User: The target is the GST N-terminal domain of YncG, an uncharacterized GST-like protein from Escherichia coli.

Target sequence: MIKVYGVPGWGSTISELMLTLADIPYQFVDVSGFDHEGASRELLKTLNPLCQVPTLALENDEIMTETAAIALMVLDRRPDLA

Starting antibody Fv, numbered sequentially along each chain: VH: QVQLQQSRAELARPGASVKMSCKASGYTVTNKQYQWVKQRPGQALEWIGYIFPAYDEIKNNQKFKDKATLTADKSSSTAYMQLSSLTSDDSAVYYCARSGPHAEYWGQGTTLTVSS VL: DIVLTQSPAILSVTPGDSVSLSCRASQSVSQFLHWYQQRSHESPRLLITYANNRASGIPSRFSGNGSGTDFTLNINSVETEDFGMYFCQQNDEPPRTFGGGTKLEIK

Modelled complex:
Amino acid sequence: MIKVYGVPGWGSTISELMLTLADIPYQFVDVSGFDHEGASRELLKTLNPLCQVPTLALENDEIMTETAAIALMVLDRRPDLA
Amino acid sequence: QVQLQQSRAELARPGASVKMSCKASGYTVTNKQYQWVKQRPGQALEWIGYIFPAYDEIKNNQKFKDKATLTADKSSSTAYMQLSSLTSDDSAVYYCARSGPHAEYWGQGTTLTVSS
Amino acid sequence: DIVLTQSPAILSVTPGDSVSLSCRASQSVSQFLHWYQQRSHESPRLLITYANNRASGIPSRFSGNGSGTDFTLNINSVETEDFGMYFCQQNDEPPRTFGGGTKLEIK
Repeated sequence: MIKVYGVPGWGSTISELMLTLADIPYQFVDVSGFDHEGASRELLKTLNPLCQVPTLALENDEIMTETAAIALMVLDRRPDLA
Repeated sequence: QVQLQQSRAELARPGASVKMSCKASGYTVTNKQYQWVKQRPGQALEWIGYIFPAYDEIKNNQKFKDKATLTADKSSSTAYMQLSSLTSDDSAVYYCARSGPHAEYWGQGTTLTVSS
Repeated sequence: DIVLTQSPAILSVTPGDSVSLSCRASQSVSQFLHWYQQRSHESPRLLITYANNRASGIPSRFSGNGSGTDFTLNINSVETEDFGMYFCQQNDEPPRTFGGGTKLEIK
């Protein structure tokens, strides 16, 4: 299952909408506070060195951070939505 | 599949030092922490610390500051923990673990017995 | 250090029962609370991350909820392979700490 690391109601909303509209299941991980030292930033450091949100972890452990790349991944799984 | 292989059981005398290893094998694409955990028989787990080799970062539980020294070798994907000034309280199973986005990988544990 | 208090210490159940295990933190850990299973003579196994995120390969009968200080692990319809120790763990504030555990045993 895809994991979406983001801030509720903020930077992950477009990614969550795309996954929901495409009927692709995901789990959300709240990393509020990621821009300061702390547990959220420590977590993001395990995923990517730029500590960006949103960050997606795909089922095969591939990491995506760019909205355009995420959209292309969604369309690749659901080409009928184009 | 990531696998963690820990070094074999150790028997040591009080006052000695031991160095344990934790070798990761298998595919991995992420910047991983190696954490170390102590478990005495019949007791809960105690966190010793982590090493985050990609960032040259080490955090120790203050309780283990003068007991455990964490190092890593990036080229061999191996983490090390040295325990110094051994006492009977150091007799335990020591686990290493490494996080992934969807799973956590644990070594089989290294049993340390400290006896006179 | 953040203290995690697990209750009950021992749960005796029959396979097929549904159970809830409690973990209470001495201060808020937000959602940085994780659940582990440890069977006799085995390494810990991660079940739930970030309060409610099931780890890969964990059966859907396991679920977690809570945030802040009060957390619950739920096991719907316990199976024989589920007997063992269950620990919560927080990594919100160093040092990372574990609860004392709940033993799930056959009645």

Expert: Every structure and every effect on binding here comes from computational prediction, not from measurement.

User: The first step is VH P101W + H102Y, in CDR-H3. What happens?

Expert: Pro101 rests on the target's Leu47, Ala57 and Asp61, and its backbone hydrogen-bonds to Lys3. His102 touches target Lys3, Ala57, Glu59 and Asp61 and hydrogen-bonds to the Leu58 backbone. The variant is predicted to bind much worse, with no reliable pose. Two larger rings may not fit this closely packed site.

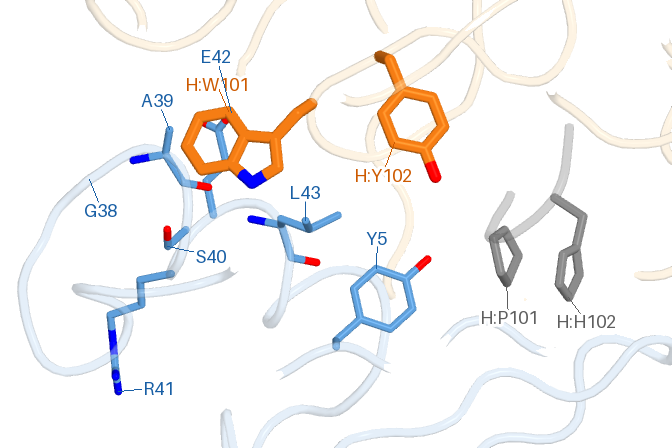
VH P101W + H102Y laid onto the baseline pose near target Tyr5 and Gly38 to Leu43, with old side chains gray, new ones orange and target residues blue. Each close-up shows one of several predicted models, with close polar atoms joined by dashes; the text goes by what most predictions agree on, which may be fewer bonds.

User: What about VH P101M + H102R with VL N53W?

Expert: This changes the same pair, plus CDR-L2's Asn53, which lies against target Gln27. It is predicted to impair binding severely, and again no convincing complex forms. Losing proline's rigidity or histidine's hydrogen bond could be responsible, as could the added bulk.

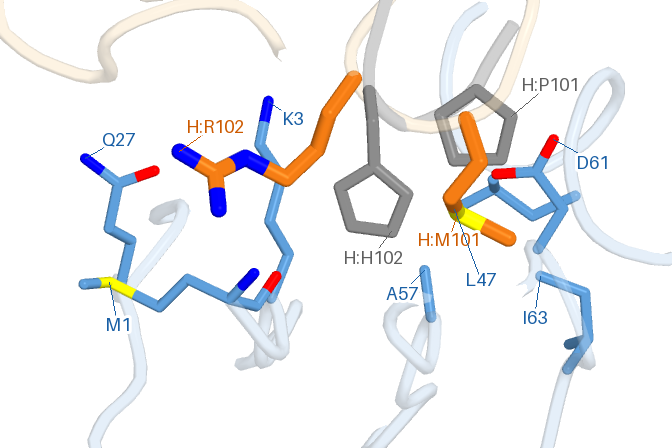
VH P101M + H102R laid onto the baseline pose near target Lys3, Leu47, Ala57 and Asp61.

User: How does VH V29A + Y50K with VL F32D fare?

Expert: VH Val29 has no lasting contact, VH Tyr50 leans on target Glu42, and VL Phe32 covers target Ala39 and Ser40. Predicted binding is far worse, and the placement is uncertain. Trading two aromatic rings for charges probably removes packing against the target's helix.

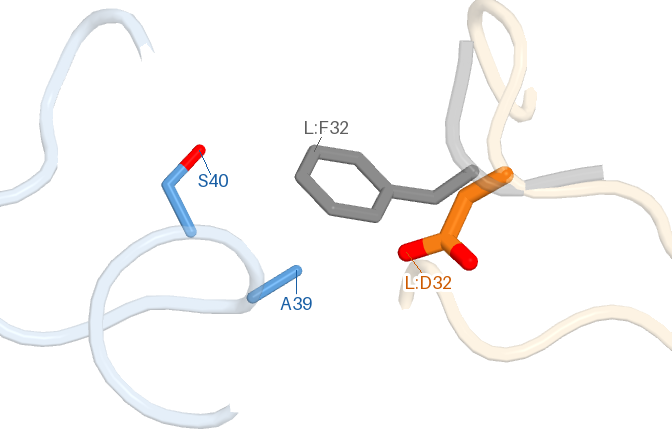
VL F32D with target Ala39 and Ser40.

User: And VH H102L with VL F32V + D92V?

Expert: Besides His102 and Phe32, this replaces CDR-L3's Asp92, which only grazes target Ala39. The design is predicted to bind much worse and has no dependable pose. Leucine lacks histidine's hydrogen-bonding groups and valine has less reach than phenylalanine, so either could contribute.

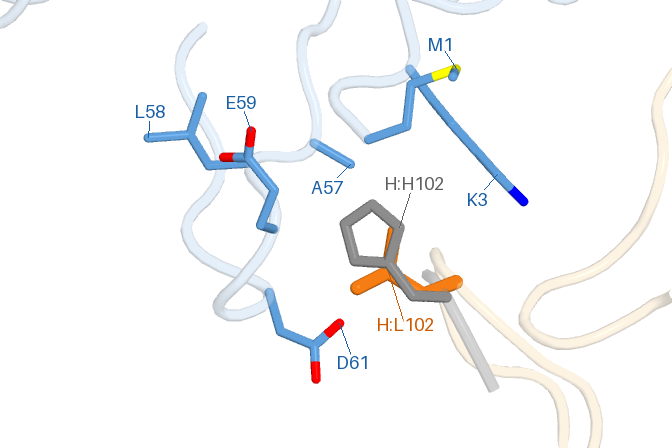
VH H102L with target Lys3, Ala57, Leu58, Glu59 and Asp61.

User: What does VH F52W + E57M do in CDR-H2?

Expert: Phe52 sits against target Lys45 and Thr46, and Glu57 forms a salt bridge with Lys45. The pair is predicted to impair binding greatly, leaving no trustworthy pose. Methionine cannot pair with the lysine's charge, and tryptophan may crowd the helix.

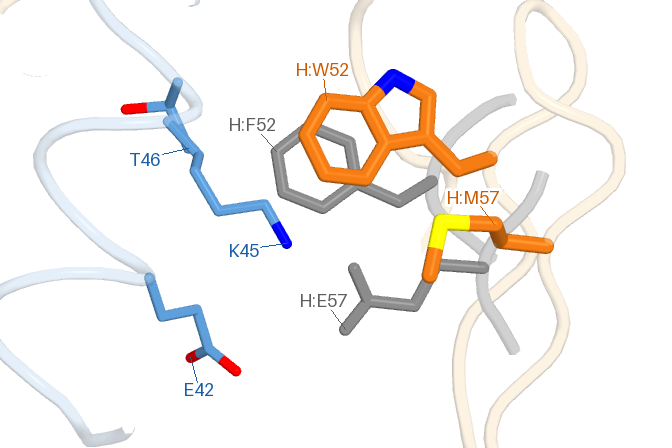
VH F52W + E57M laid onto the baseline pose near target Glu42, Lys45 and Thr46.

User: Next is VH Y55N with VL Y50F + N53H.

Expert: VH Tyr55 lies along target Lys45 and hydrogen-bonds to its backbone. VL Tyr50 contacts target Val29 and Leu43, and Asn53 meets Gln27. This variant is predicted to bind far worse, without a settled pose. Asparagine may be too short to replace Tyr55, though the VL changes could share the blame.

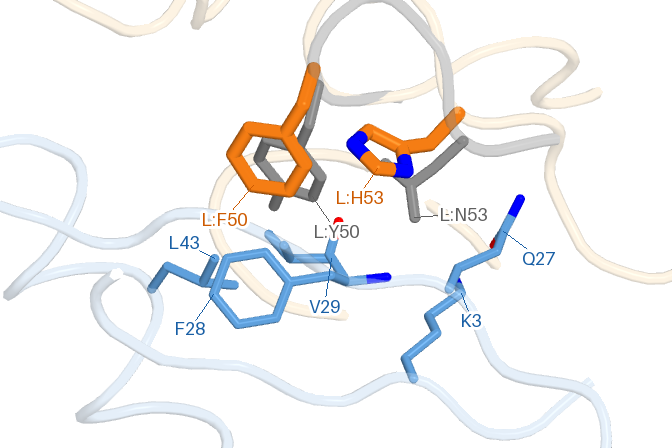
VL Y50F + N53H with target Gln27, Val29 and Leu43.

User: What about VL N53M + D92Y?

Expert: Asn53 touches only target Gln27, and Asp92 just brushes Ala39. Together the changes are predicted to improve binding, and this becomes the baseline. Met53 spans Lys3, Gln27 and Val29 on the target's strands, while VL Tyr50 gives up Val29. A flexible, nonpolar chain plausibly suits the valine and the hydrocarbon parts of its neighbors. Tyr92 still hardly reaches Ala39, but its share cannot be separated.

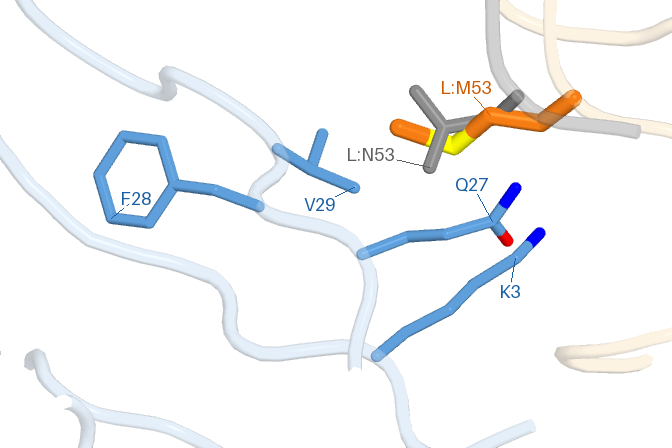
VL N53M with target Lys3, Gln27 and Val29.

User: From there, how does VH N31L + Y50F with VL S30R do?

Expert: In the current baseline, VH Asn31 touches target Thr46 and hydrogen-bonds to the Lys45 backbone. VH Tyr50 hydrogen-bonds to target Glu42, and VL Ser30 has no stable contact. The variant is predicted to bind better, so all three changes carry forward. Leu31 rests on Thr46 and Pro49, and Phe50 stays against Glu42. Arg30 gains a salt bridge with target Asp30 and hydrogen bonds to the Asp30 and Ser32 backbones, which may outweigh the two bonds lost.

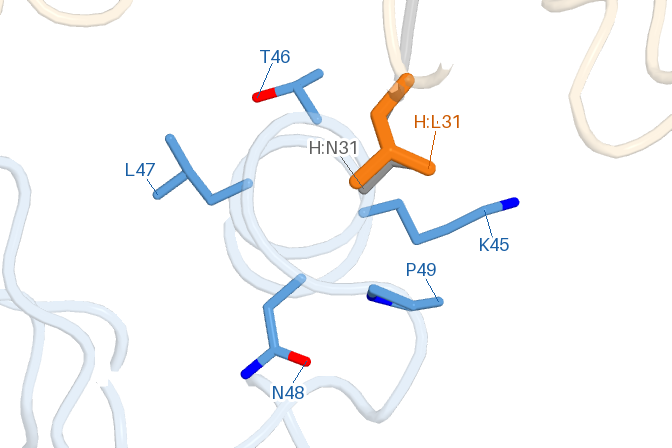
VH N31L with target Lys45, Thr46 and Pro49.

User: Then comes VH Y55L with VL N91D + Y92S.

Expert: Tyr55 holds target Lys45 by packing and a backbone hydrogen bond, while Asn91 and Tyr92 skim Ala39. This is predicted to impair binding sharply. Leu55 keeps the packing but loses the bond, and both new VL residues remain marginal. The salt bridge from VL Arg96 to target Glu42 also disappears, although VH Lys59 forms one instead. The missing tyrosine hydroxyl is a plausible contributor.

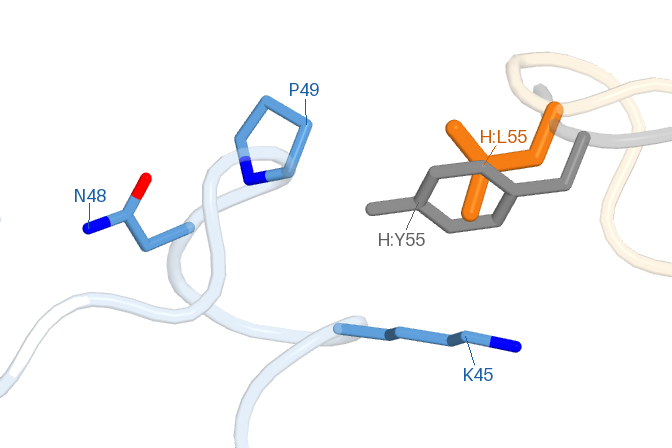
VH Y55L with target Lys45, Asn48 and Pro49.

User: What follows from VH F52M with VL Q31N + R96Y?

Expert: Phe52 covers target Lys45 and Thr46, Gln31 now has no regular contact, and Arg96 pairs with target Glu42. The combination is predicted to bind better and becomes the baseline. Met52 keeps Lys45, while Asn31 and Tyr96 only graze Asp30 and Glu42, respectively. VH Lys32 picks up Thr46, and VH Lys59 takes over the Glu42 salt bridge, perhaps compensating for the arginine. However, VH Phe50 loosens from Glu42 and VH Glu57 sits near that like charge, so the contacts do not fully explain the gain.

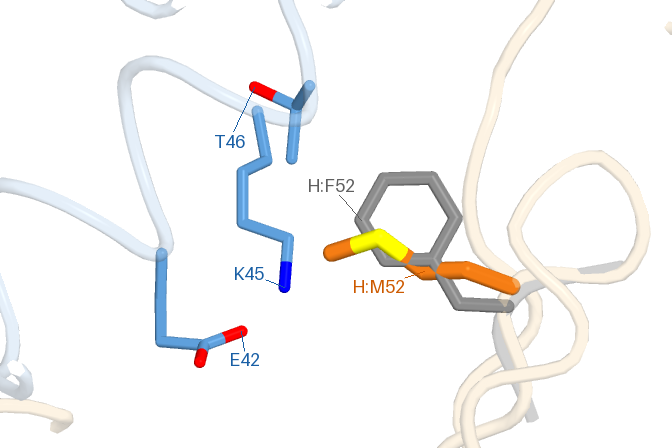
VH F52M with target Glu42, Lys45 and Thr46.

User: How about VH V29S + Q33P, in CDR-H1?

Expert: Val29 makes no lasting contact, and Gln33 lightly touches target Thr46. The result is predicted to bind worse. Ser29 stays out of contact, Pro33 settles against Thr46, and VH Leu31 gains contacts, but VH Pro101 loses target Leu47. A reshaped CDR-H1 may be disturbing CDR-H3.

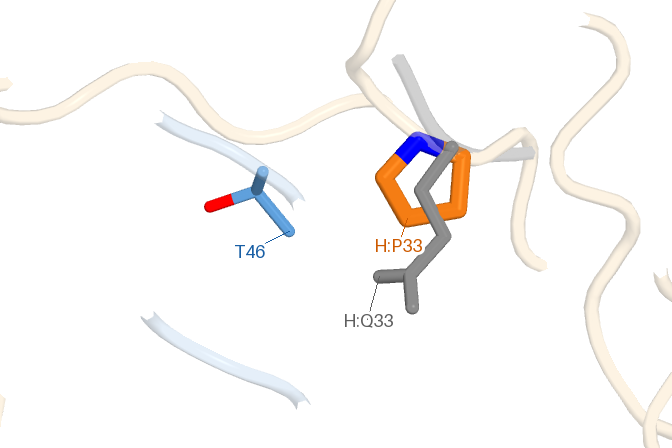
VH Q33P with target Thr46.

User: And VH K32S + H102Y with VL M53Q?

Expert: Lys32 contacts target Thr46, His102 bonds to the Leu58 backbone beside Lys3 and Glu59, and Met53 spans Lys3, Gln27 and Val29. These changes are predicted to impair binding heavily. Ser32 loses contact, and Gln53 keeps only Gln27. Tyr102 shifts to Leu47, Ala57 and Asp61 without the Leu58 bond, and VH Pro101 loses its bond to Lys3. Tyrosine seems unable to sit as histidine does, though it is one change of three.

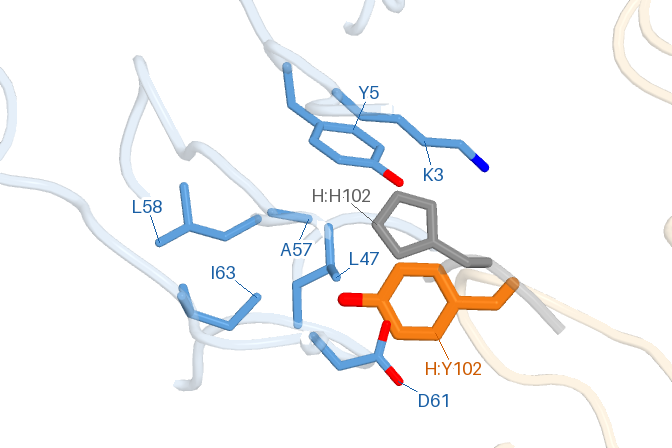
VH H102Y with target Lys3, Leu47, Ala57, Leu58 and Asp61.

User: What does VH Y27W with VL F32Y + Y96W give?

Expert: Tyr27 touches and hydrogen-bonds to target Asp61, Phe32 rests on Ala39, and Tyr96 is at the edge of Glu42. The design is predicted to bind much worse. Neither tryptophan makes a steady contact, and VL Met53 loses Lys3. Tyr32 keeps Ala39 and adds a hydrogen bond to Ser40, which apparently cannot offset losses such as the Asp61 bond.

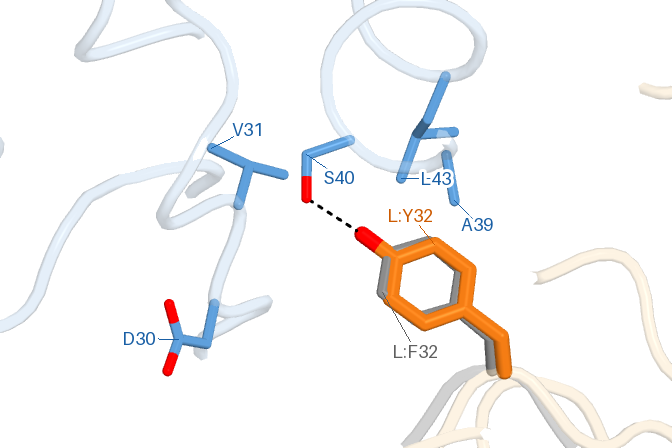
VL F32Y with target Ala39, Ser40 and Leu43.

User: What about VH A54Y with VL N91S?

Expert: Ala54 has no regular contact, and Asn91 brushes target Ala39. The pair is predicted to impair binding. Tyr54 reaches target Pro49 and CDR-H1 gains contacts, while Ser91 stays peripheral. But VH Lys59 loses its Glu42 salt bridge and VL Tyr92 loses the packing it has by now on Ala39, possibly a greater cost.

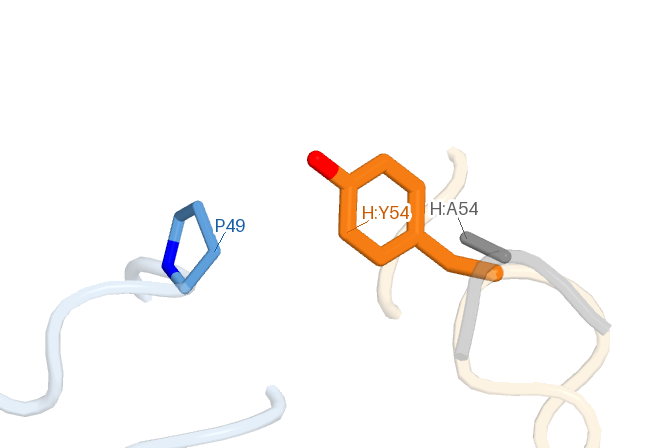
VH A54Y with target Pro49.

User: How does VL N31Q + M53N + N91S compare?

Expert: Asn31 grazes target Asp30, Met53 covers Lys3, Gln27 and Val29, and Asn91 skims Ala39. With the first two returned to their starting residues, the design is predicted to bind worse. Gln31 and Ser91 remain marginal, and Asn53 misses Val29, consistent with a preference for methionine. As in the previous step, the Lys59 bridge to Glu42 and Tyr92's packing vanish, so the shared N91S may also matter.

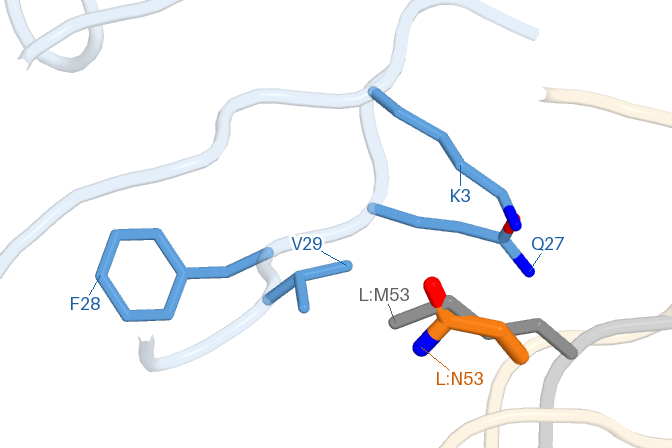
VL M53N with target Lys3, Gln27 and Val29.

User: And VH Q33E + F50Y with VL Y50H?

Expert: Gln33 and Phe50 lightly touch target Thr46 and Glu42, respectively, and VL Tyr50 rests on Leu43. This is predicted to impair binding. Glu33 stays marginal, VH Tyr50 regains the Glu42 hydrogen bond, and His50 keeps Leu43. Meanwhile VH Met52 loses Lys45, VH Lys59 loses a salt bridge with target Glu37, and VL Met53 loses Lys3. These scattered losses suggest a poorer overall fit.

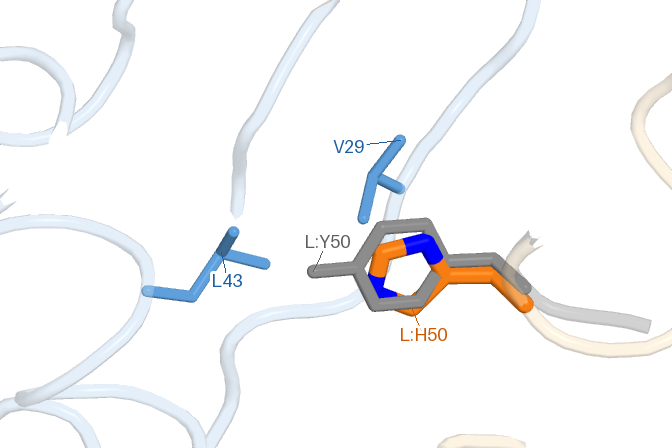
VL Y50H with target Val29 and Leu43.

User: What happens with VH Y55L and VL F32Y + Y96I?

Expert: Tyr55 bonds to the target's Lys45 backbone and lies against Lys45 and Pro49, Phe32 covers Ala39, and Tyr96 grazes Glu42. The variant is predicted to bind far worse, with no credible pose. Y55L and F32Y each appear in an earlier large setback, so either may contribute.

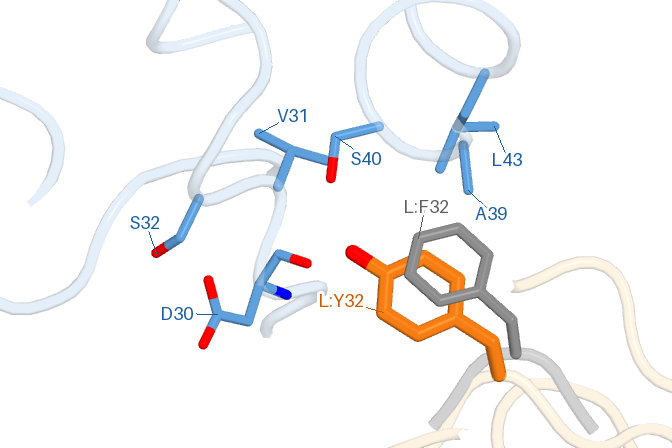
VL F32Y laid onto the baseline pose near target Ala39, Ser40 and Leu43.

User: Which design is best overall, and what does this target want?

Expert: The best carries VH N31L + Y50F + F52M and VL S30R + Q31N + N53M + D92Y + R96Y. It is predicted to bind far better than the start, with moderate confidence in its interface.

Final sequence: VH: QVQLQQSRAELARPGASVKMSCKASGYTVTLKQYQWVKQRPGQALEWIGFIMPAYDEIKNNQKFKDKATLTADKSSSTAYMQLSSLTSDDSAVYYCARSGPHAEYWGQGTTLTVSS VL: DIVLTQSPAILSVTPGDSVSLSCRASQSVRNFLHWYQQRSHESPRLLITYANMRASGIPSRFSGNGSGTDFTLNINSVETEDFGMYFCQQNYEPPYTFGGGTKLEIK

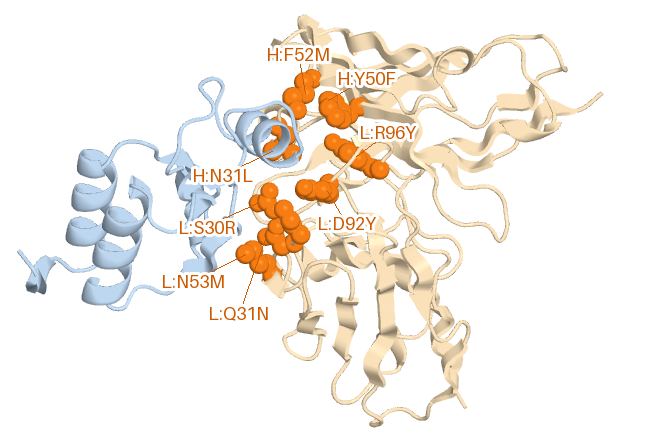
The whole final complex, with the target pale blue, the binder pale orange and side chains that differ from the start as orange spheres.

Changes always come in groups, so individual preferences are inferences. The predictions favor keeping VH Pro101 and His102, compact rings that bond to target Lys3 and the Leu58 backbone. They favor tyrosines at VH 55 and 27, whose hydroxyls can reach the Lys45 backbone and Asp61.

Nonpolar packing is favored from VL Met53 on the target's Lys3, Gln27 and Val29, VL Phe32 and Tyr92 on Ala39, VL Tyr50 on Leu43, and VH Met52 on Lys45. Charges do best in complementary pairs: VL Arg30 with target Asp30, VH Glu57 with Lys45, and VH Lys59 with Glu37 and Glu42.

The predictions argue against replacing VH Pro101, His102 or Tyr55, or VL Phe32, and against tryptophan at the positions tried. They also disfavor adding a contact at the cost of established salt bridges and hydrogen bonds that nothing replaces.